# Editing a minibinder against a Kangiellaceae DUF4097 protein

The target is a DUF4097 domain-containing protein from Kangiellaceae, possibly just one domain of it. Its binding site combines strands rich in acidic residues, loops bearing valine and asparagine, and a glycine-rich loop.

Target sequence: MKTLIYTSAIVALSVFGTASQAEESKSFSQTYDFNATGSVSVENINGSIEVSGWDKDEIALEYVITADNEKDLKRIEVIIDHTDKDFDVEVDFKSSGMFNWGGGSGEVDFVLKVPNKAKLNSIDSVNGAITIVGMHSDVQADAVNGKITIEGSSGDVSADTVNGKIIIRMARLGSSQRIKADSVNGDIAVYAPADSSFKLSSETLNGDLSNDFGIEVDEGEYVGAEMNGSYNGGGASLSFDTVNGDIEILKN

Starting binder, 68 residues with two helices: RRRRSKRFREFRDLMRKLRREKKKLKQHIREIRRNGNFTREDILELIERQIRINEIVIALQSFGTFRR

Folding the sequences together gives this model.
Amino acid sequence: MKTLIYTSAIVALSVFGTASQAEESKSFSQTYDFNATGSVSVENINGSIEVSGWDKDEIALEYVITADNEKDLKRIEVIIDHTDKDFDVEVDFKSSGMFNWGGGSGEVDFVLKVPNKAKLNSIDSVNGAITIVGMHSDVQADAVNGKITIEGSSGDVSADTVNGKIIIRMARLGSSQRIKADSVNGDIAVYAPADSSFKLSSETLNGDLSNDFGIEVDEGEYVGAEMNGSYNGGGASLSFDTVNGDIEILKN
Amino acid sequence: RRRRSKRFREFRDLMRKLRREKKKLKQHIREIRRNGNFTREDILELIERQIRINEIVIALQSFGTFRR
Repeated sequence: MKTLIYTSAIVALSVFGTASQAEESKSFSQTYDFNATGSVSVENINGSIEVSGWDKDEIALEYVITADNEKDLKRIEVIIDHTDKDFDVEVDFKSSGMFNWGGGSGEVDFVLKVPNKAKLNSIDSVNGAITIVGMHSDVQADAVNGKITIEGSSGDVSADTVNGKIIIRMARLGSSQRIKADSVNGDIAVYAPADSSFKLSSETLNGDLSNDFGIEVDEGEYVGAEMNGSYNGGGASLSFDTVNGDIEILKN
Repeated sequence: RRRRSKRFREFRDLMRKLRREKKKLKQHIREIRRNGNFTREDILELIERQIRINEIVIALQSFGTFRR
């Protein structure tokens, strides 16, 4: 058997050939009846999550699994568990080795349309961007290596990443809302209506703070900066923190 | 909540640990600011906490990769 020689020849030819990636993929698309105020969770590892709200009592779920080869593709499983009020999607990577000897390729890119009054209980990805648009109820999004973008929101928001930017654009900011963004290595940009009323707490260790609402920035003598205050007599609770990055609070 | 695989429970445990370490890092930064004193020991602890966060991130990345 000359498997080792054959494998080496294929690798050498690939170096001189086209930069071809013979990707393998698998697509899924399905609609589910769902209560307008139910709870939705999507837990991904590698790949993007896009969620948009619509005015229908149903969820449209689409995903594409992509991997370098069929073997890696077959190790990725998307598990859907749902009721009329609970919709849970999670990605599982089947191990082929002992003692957690993982490796290889693969990602899952999600696109969901959900009732705009549904709660996004947990929208998570380790390595990938999260985009959430037009939700009128609570949103919780967590990433590790990825940007989080939340637009057109009118409910409570919690966005958390480690290495990535957070952008939050509020369509409306009610007096009882709580908006929270937290990073370690990344900037935070938040857009709120000029007629908003809120209390702001914001800080960074290394970076600049700024806002369009006349709230004073306090540069510490030795370390860090903070930006605390109220606008229009207070109201909504805004809390934005990073360690290495800038924070901007902007008028829409 | 339905039953999860062992690997998924490990992933969730790592995410929970990451969230706790991020909270501890930011609490320590706030303590430095409150005390008005930024010592060498504070610098070392901030570095150590960031290292622990990065170790958890590396462990989380193993859940998206496979090898023969």

All structures and binding outcomes here come from prediction, not measurement. Each step edits the binder and is compared with the current lead, initially the starting design.

## Step 1

How do R12M, L25R, R33I and Q61L rate: helpful, harmful or neutral?

Result: Neutral in the prediction, so none is kept. Binder M12 and I33 give up salt bridges to target E43 and E226 but still rest against them, which may compensate.

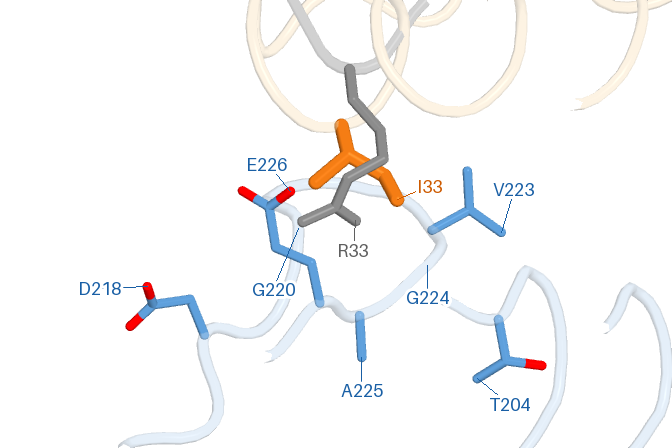
R33I near target G224, A225 and E226, with the old side chain gray, the new one orange and the target blue. Here and below, any dashes link polar atoms that lie close in one sampled model; some don't hold up in repeat predictions, and the text doesn't count them.

## Step 2

Should we worry about K26Y, F63Y, F66W and R68A?

Result: No, predicted binding holds about level, and the lead stands. Binder W66 covers more of the target's glycine-rich loop, while Y26 trades a salt bridge with target D182 for a hydrogen bond to T242's backbone. These changes may cancel out.

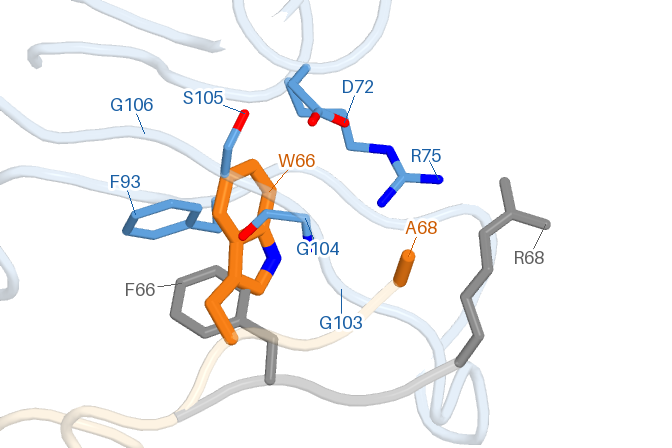
F66W and R68A near target R75, F93 and G103–G106, with the old binder overlaid on the new pose.

## Step 3

Is the variant with M15R and F66Y better, worse or tied?

Result: Better, as modelled, and both carry forward. In the first helix, M15 lay against target V144; R15 instead pairs with target D142 and hydrogen-bonds to the backbone there and at S125. In the binder's tail, Y66 makes a backbone hydrogen bond with target G104. Either edit could be responsible.

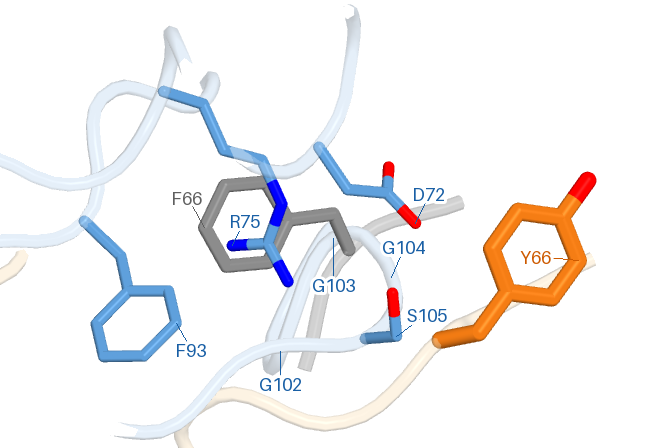
F66Y near target R75, F93 and G102–S105.

## Step 4

Are R2I, K22E, R30E and A59S predicted to strengthen or weaken binding?

Result: To weaken it, so they are dropped. Binder K22 formed a salt bridge with target D160, and R30 with target E203 and D241. Glutamates there face like charges, making repulsion the likely cause.

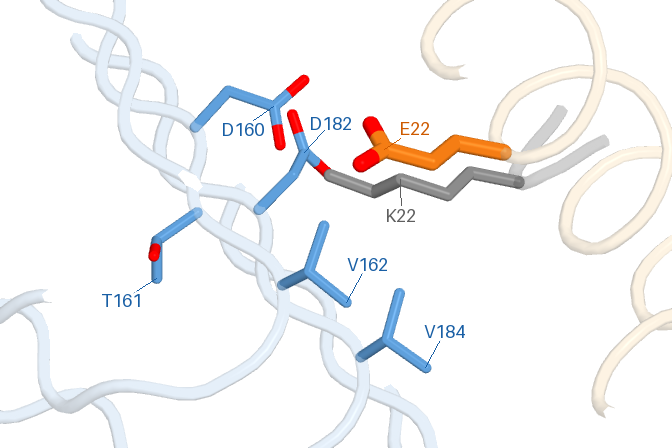
K22E near target D160, V162 and V184.

## Step 5

Gain, loss or no change from E10D and L18W?

Result: A large predicted loss. Binder L18 fitted against target V144 and V162. Tryptophan spreads onto target D142 and A143, the pose moves, and binder R15 loses its bonds to target D142, suggesting crowding. Position 10 had little contact to lose.

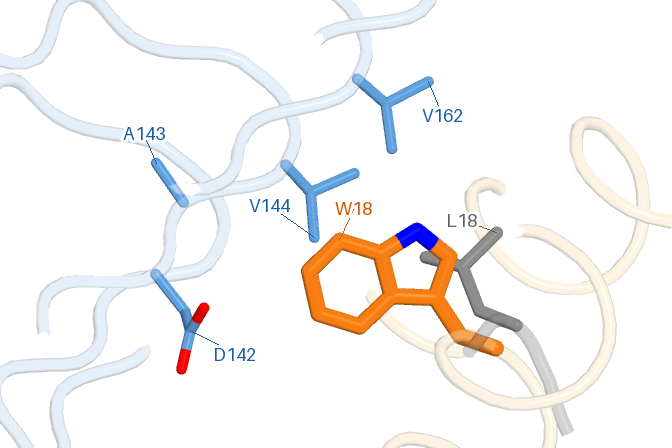
L18W near target D142, A143, V144 and V162.

## Step 6

Do F11I and L18F help, hurt or do neither?

Result: They hurt predicted binding. Binder I11 retains contact with target I45 and V126, but F18 moves from target V144 toward V184. Binder R15 again parts from target D142, hinting that a ring at 18 disturbs its neighbor.

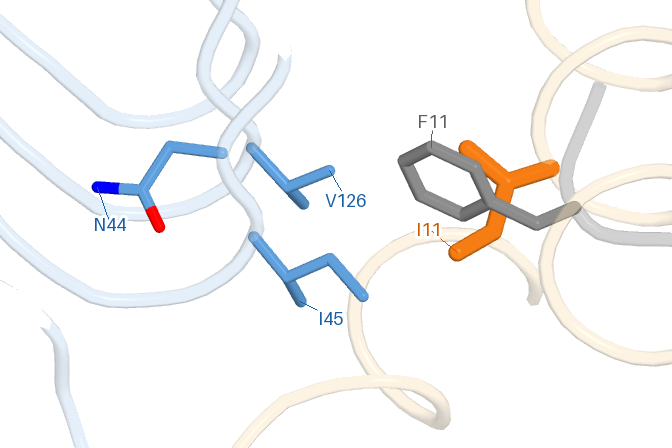
F11I near target N44, I45 and V126.

## Step 7

Are R7L and R67L cause for concern?

Result: Yes, binding is predicted to worsen. Both arginines only brushed the target's glycine-rich loop, and binder L7 actually settles against target W101. The contacts do not explain the decline.

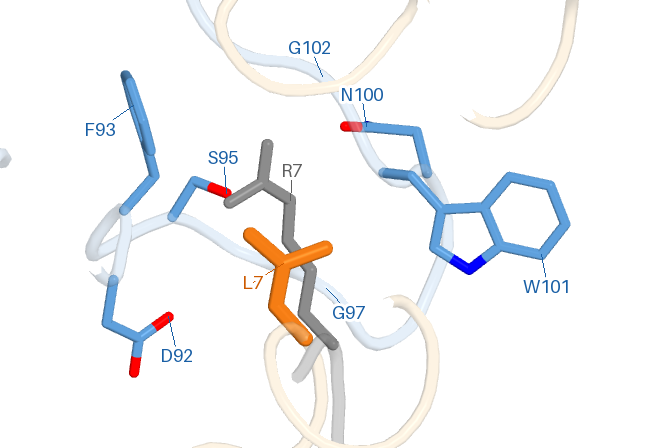
R7L near target F93, S95 and W101.

## Step 8

Which tag fits K26L with S62K: better, worse or tie?

Result: Worse, by prediction. Binder L26 touches target D241 but cannot reproduce lysine's salt bridge to target D182 or its hydrogen bond to S183's backbone. Leaving D182 unpartnered may be costly. Binder K62 only grazes target W101.

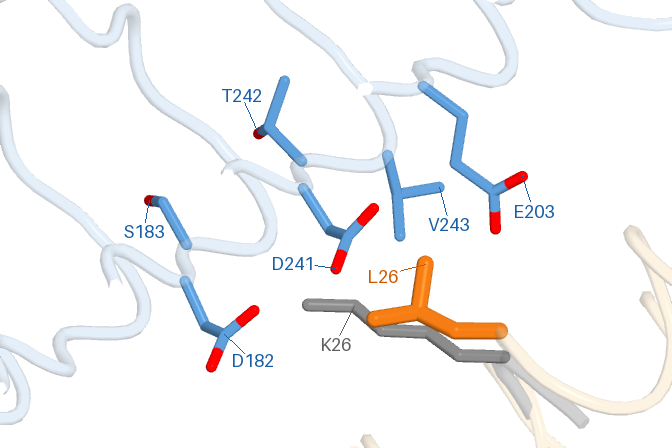
K26L near target D182, S183 and D241.

## Step 9

Should R2E, E10L, K22R and R30H strengthen or weaken binding?

Result: They are expected to weaken it. Binder R22 keeps lysine's contacts with target V162 and V184 but misses D160, and H30 offers target E203 only a hydrogen bond. Binder R15 also lets go of target D142. Lost charge pairing is a plausible cause.

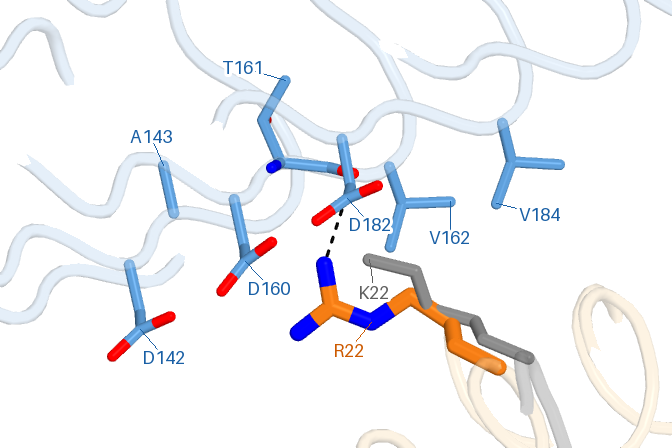
K22R near target D160, T161, V162 and V184.

## Step 10

Do F8Y and R15P bring a gain, a loss or no change?

Result: A modelled loss. Binder Y8 finds a hydrogen bond to target D92, but P15 loses arginine's hold on target S125 and D142. Proline also lacks the backbone NH a helix needs, making it the likelier culprit.

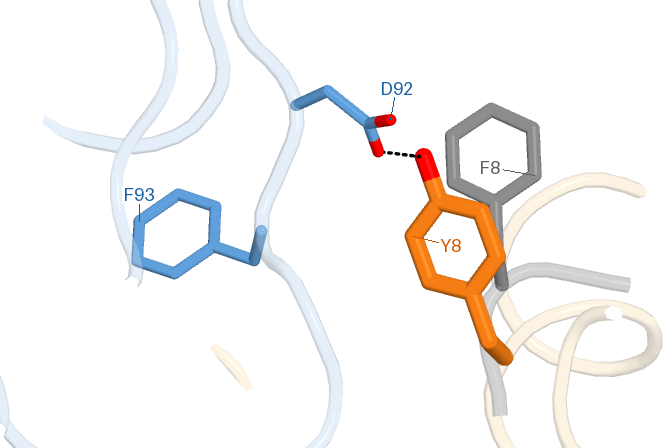
F8Y near target D92 and F93, with the old binder overlaid on the new pose.

## Step 11

How do F8R and Q61E rate: helpful, harmful or neutral?

Result: Helpful in the prediction, and both join the current lead. Binder F8 leaned on target E90; arginine also complements its charge, taking over a salt bridge from binder R4. In the second helix, E61 turns simple contact with target N145 into a hydrogen bond. Their contributions cannot be separated.

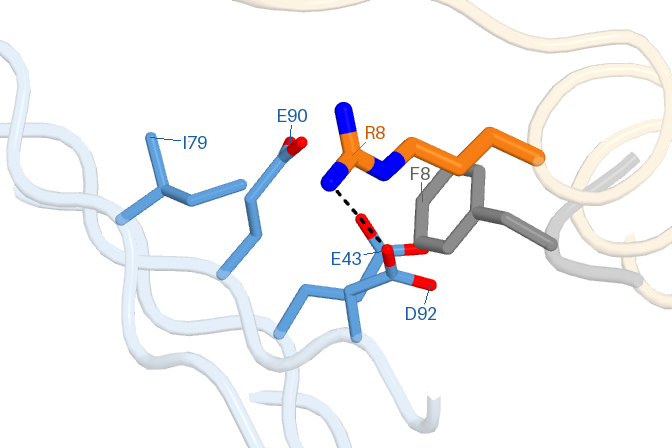
F8R near target E43, E90 and D92.

## Step 12

Should we worry about R1F, R8H, L60Y and R68I?

Result: Yes, predicted binding falls sharply. Mostly uncharged, binder H8 loses the salt bridge to target E90, though binder R4 regains it. Bulkier Y60 extends from target V126 to V144 and may displace its neighbors: binder F11 leaves target V126, and binder G64 loses its hydrogen bond to target N46.

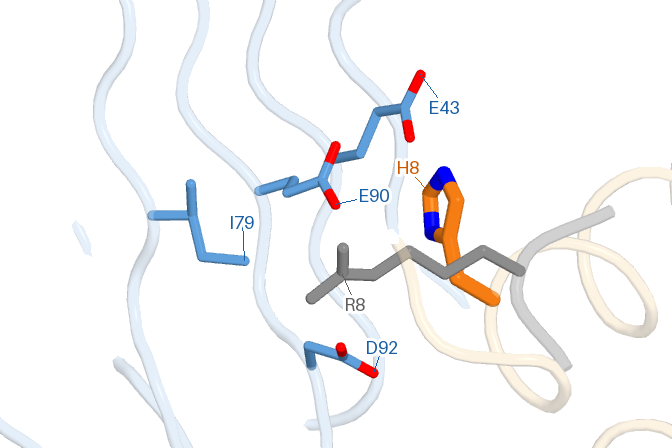
R8H near target E43, E90 and D92.

## Step 13

Is the variant with K26L and R67H better, worse or tied?

Result: Worse, as computed. Binder position 67 makes only glancing contact before and after. L26 again gives up the bonds to target D182 and S183, which seems the more important change.

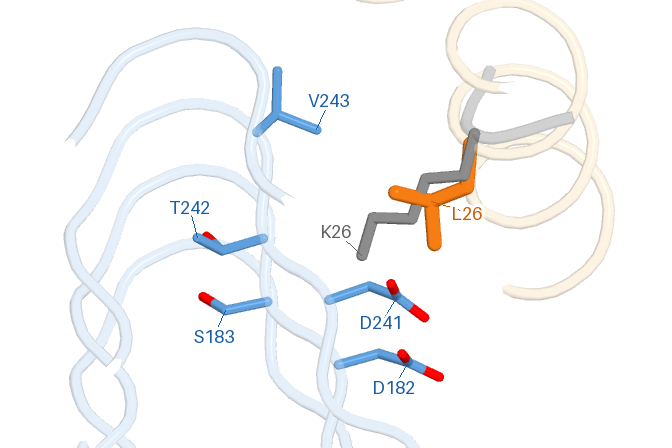
K26L near target D182, S183, D241 and V243.

## Step 14

Are K22R, K26L, I43G and R68N predicted to strengthen or weaken binding?

Result: To strengthen it, and all four carry forward. The pose shifts. Binder R22 pairs with target D160 and reaches D182 and V243, perhaps filling in for K26 and making leucine tolerable. Unlike R68, binder N68 engages target S95 and hydrogen-bonds to S96's backbone. Binder G43 makes no lasting contact. No edit earns the credit alone.

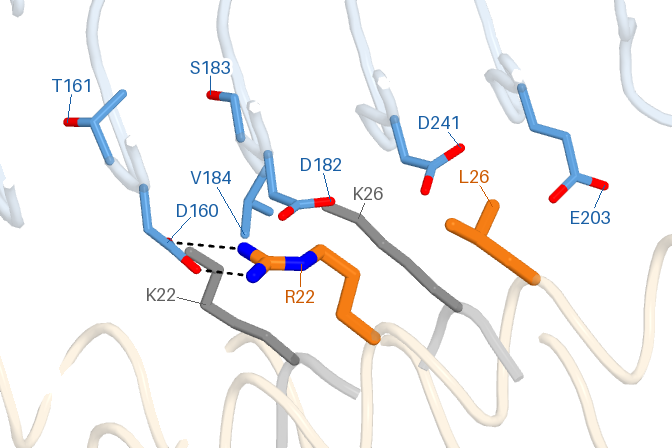
K22R and K26L near target D160, D182 and D241.

## Step 15

Gain, loss or no change from F11Y and R67H?

Result: Essentially no predicted change, so neither is kept. Binder Y11 stays against target V126 and V144 and adds a hydrogen bond to D124. Binder H67 loses one to the backbone of target W101, possibly offsetting that.

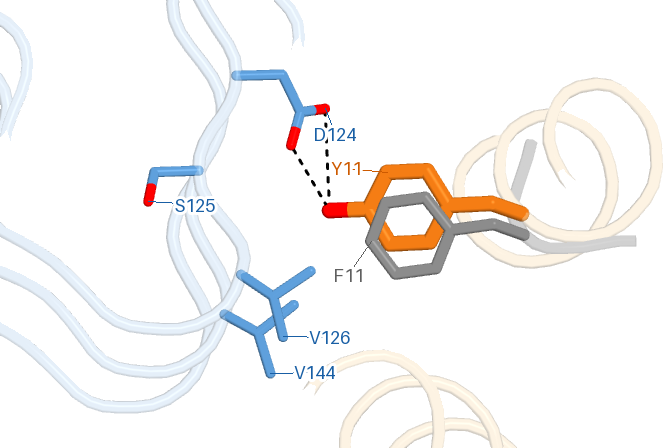
F11Y near target D124, V126 and V144.

## Step 16

Do R3K, R12Q, V57A and N68Y help, hurt or do neither?

Result: They hurt modelled binding, and the pose changes. Each edit loosens something: binder K3 loses hydrogen bonds to target F93 and S95, Q12 the salt bridge to target E43, A57 close contact with target V162, and Y68 the bond to target S96. The cost may be shared.

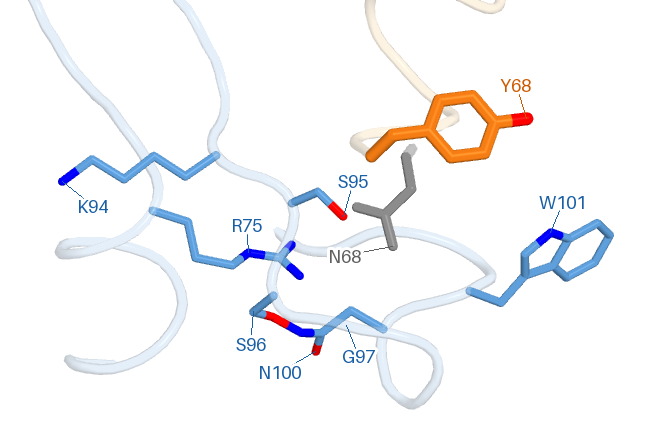
N68Y near target K94, S95, S96 and W101.

## Step 17

Are R22L, T65I, Y66V and N68Y cause for concern?

Result: Yes, predicted binding is far weaker. Binder Y66 nestled among target I45, I76, F93 and the glycine-rich loop, and hydrogen-bonded to target N46; the smaller valine touches only target R75. Binder L22 cannot pair with target D160, and Y68 again misses target S96. Losing these anchors probably explains the altered pose.

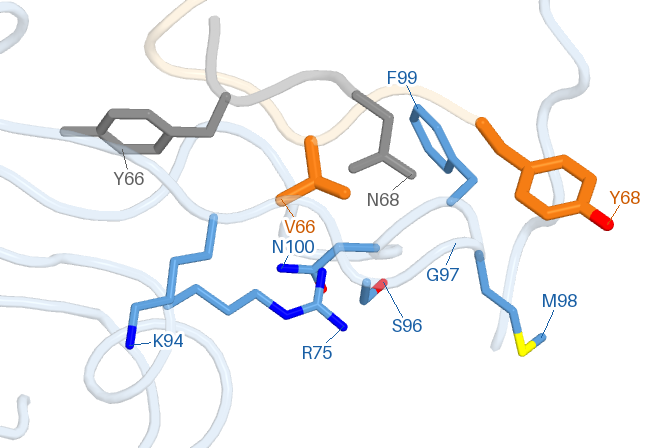
Y66V and N68Y near target R75, S96 and G97–F99.

## Step 18

Which tag fits R22K, R33K, F63I and R67K: better, worse or tie?

Result: Much worse, by prediction, with a shifted pose. Binder K22 loses target D160, K33 keeps target E226 but loses E203, and K67 drops the hydrogen bond to target W101. Arginine's longer reach and broader hydrogen bonding may matter in this lead, beyond charge alone.

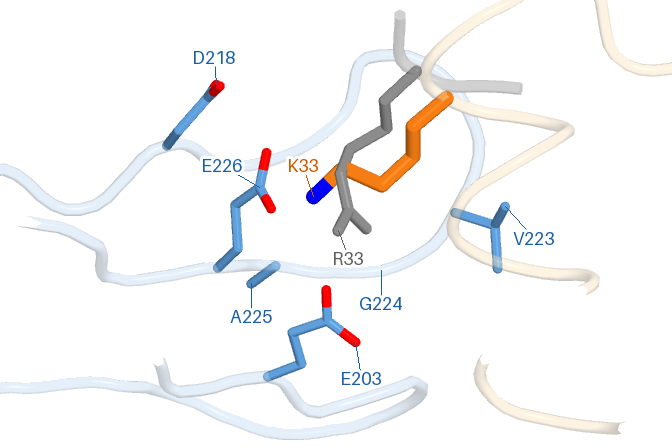
R33K near target E203, V223 and E226.

## The overall best

The step 14 design finishes best, predicted to bind far better than the start and with a confidently modelled interface. It carries F8R, M15R, K22R, K26L, I43G, Q61E, F66Y and R68N.

Final sequence: RRRRSKRRREFRDLRRKLRRERKKLLQHIREIRRNGNFTREDGLELIERQIRINEIVIALESFGTYRN

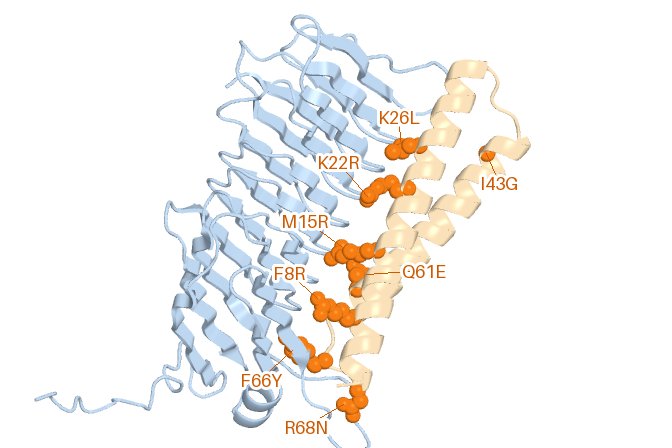
The final complex, with the target pale blue, the binder pale orange and side chains that differ from the start as orange spheres.

## What this target wants

The predictions favor a first helix that lines the target's acidic strands with arginines: binder 4 and 8 at target E90, 15 at D124, 19 at D142, 22 at D160, and 30 and 33 at E203.

Target valines suit hydrophobic partners, with an aromatic ring at binder 11, leucines at 18 and 60, and valine at 57. Binder E61 hydrogen-bonds to target N145 and N163, while tyrosine at 66 and asparagine at 68 hold the tail against the glycine-rich loop.

Since the edits came in groups, the cautions are inferences. The predictions disfavor acids at binder 22 and 30, proline at 15, rings at 18 and 60, a small residue at 66, and swapping interface arginines for lysines. Leucine at 26 fares well only in the combination that includes R22.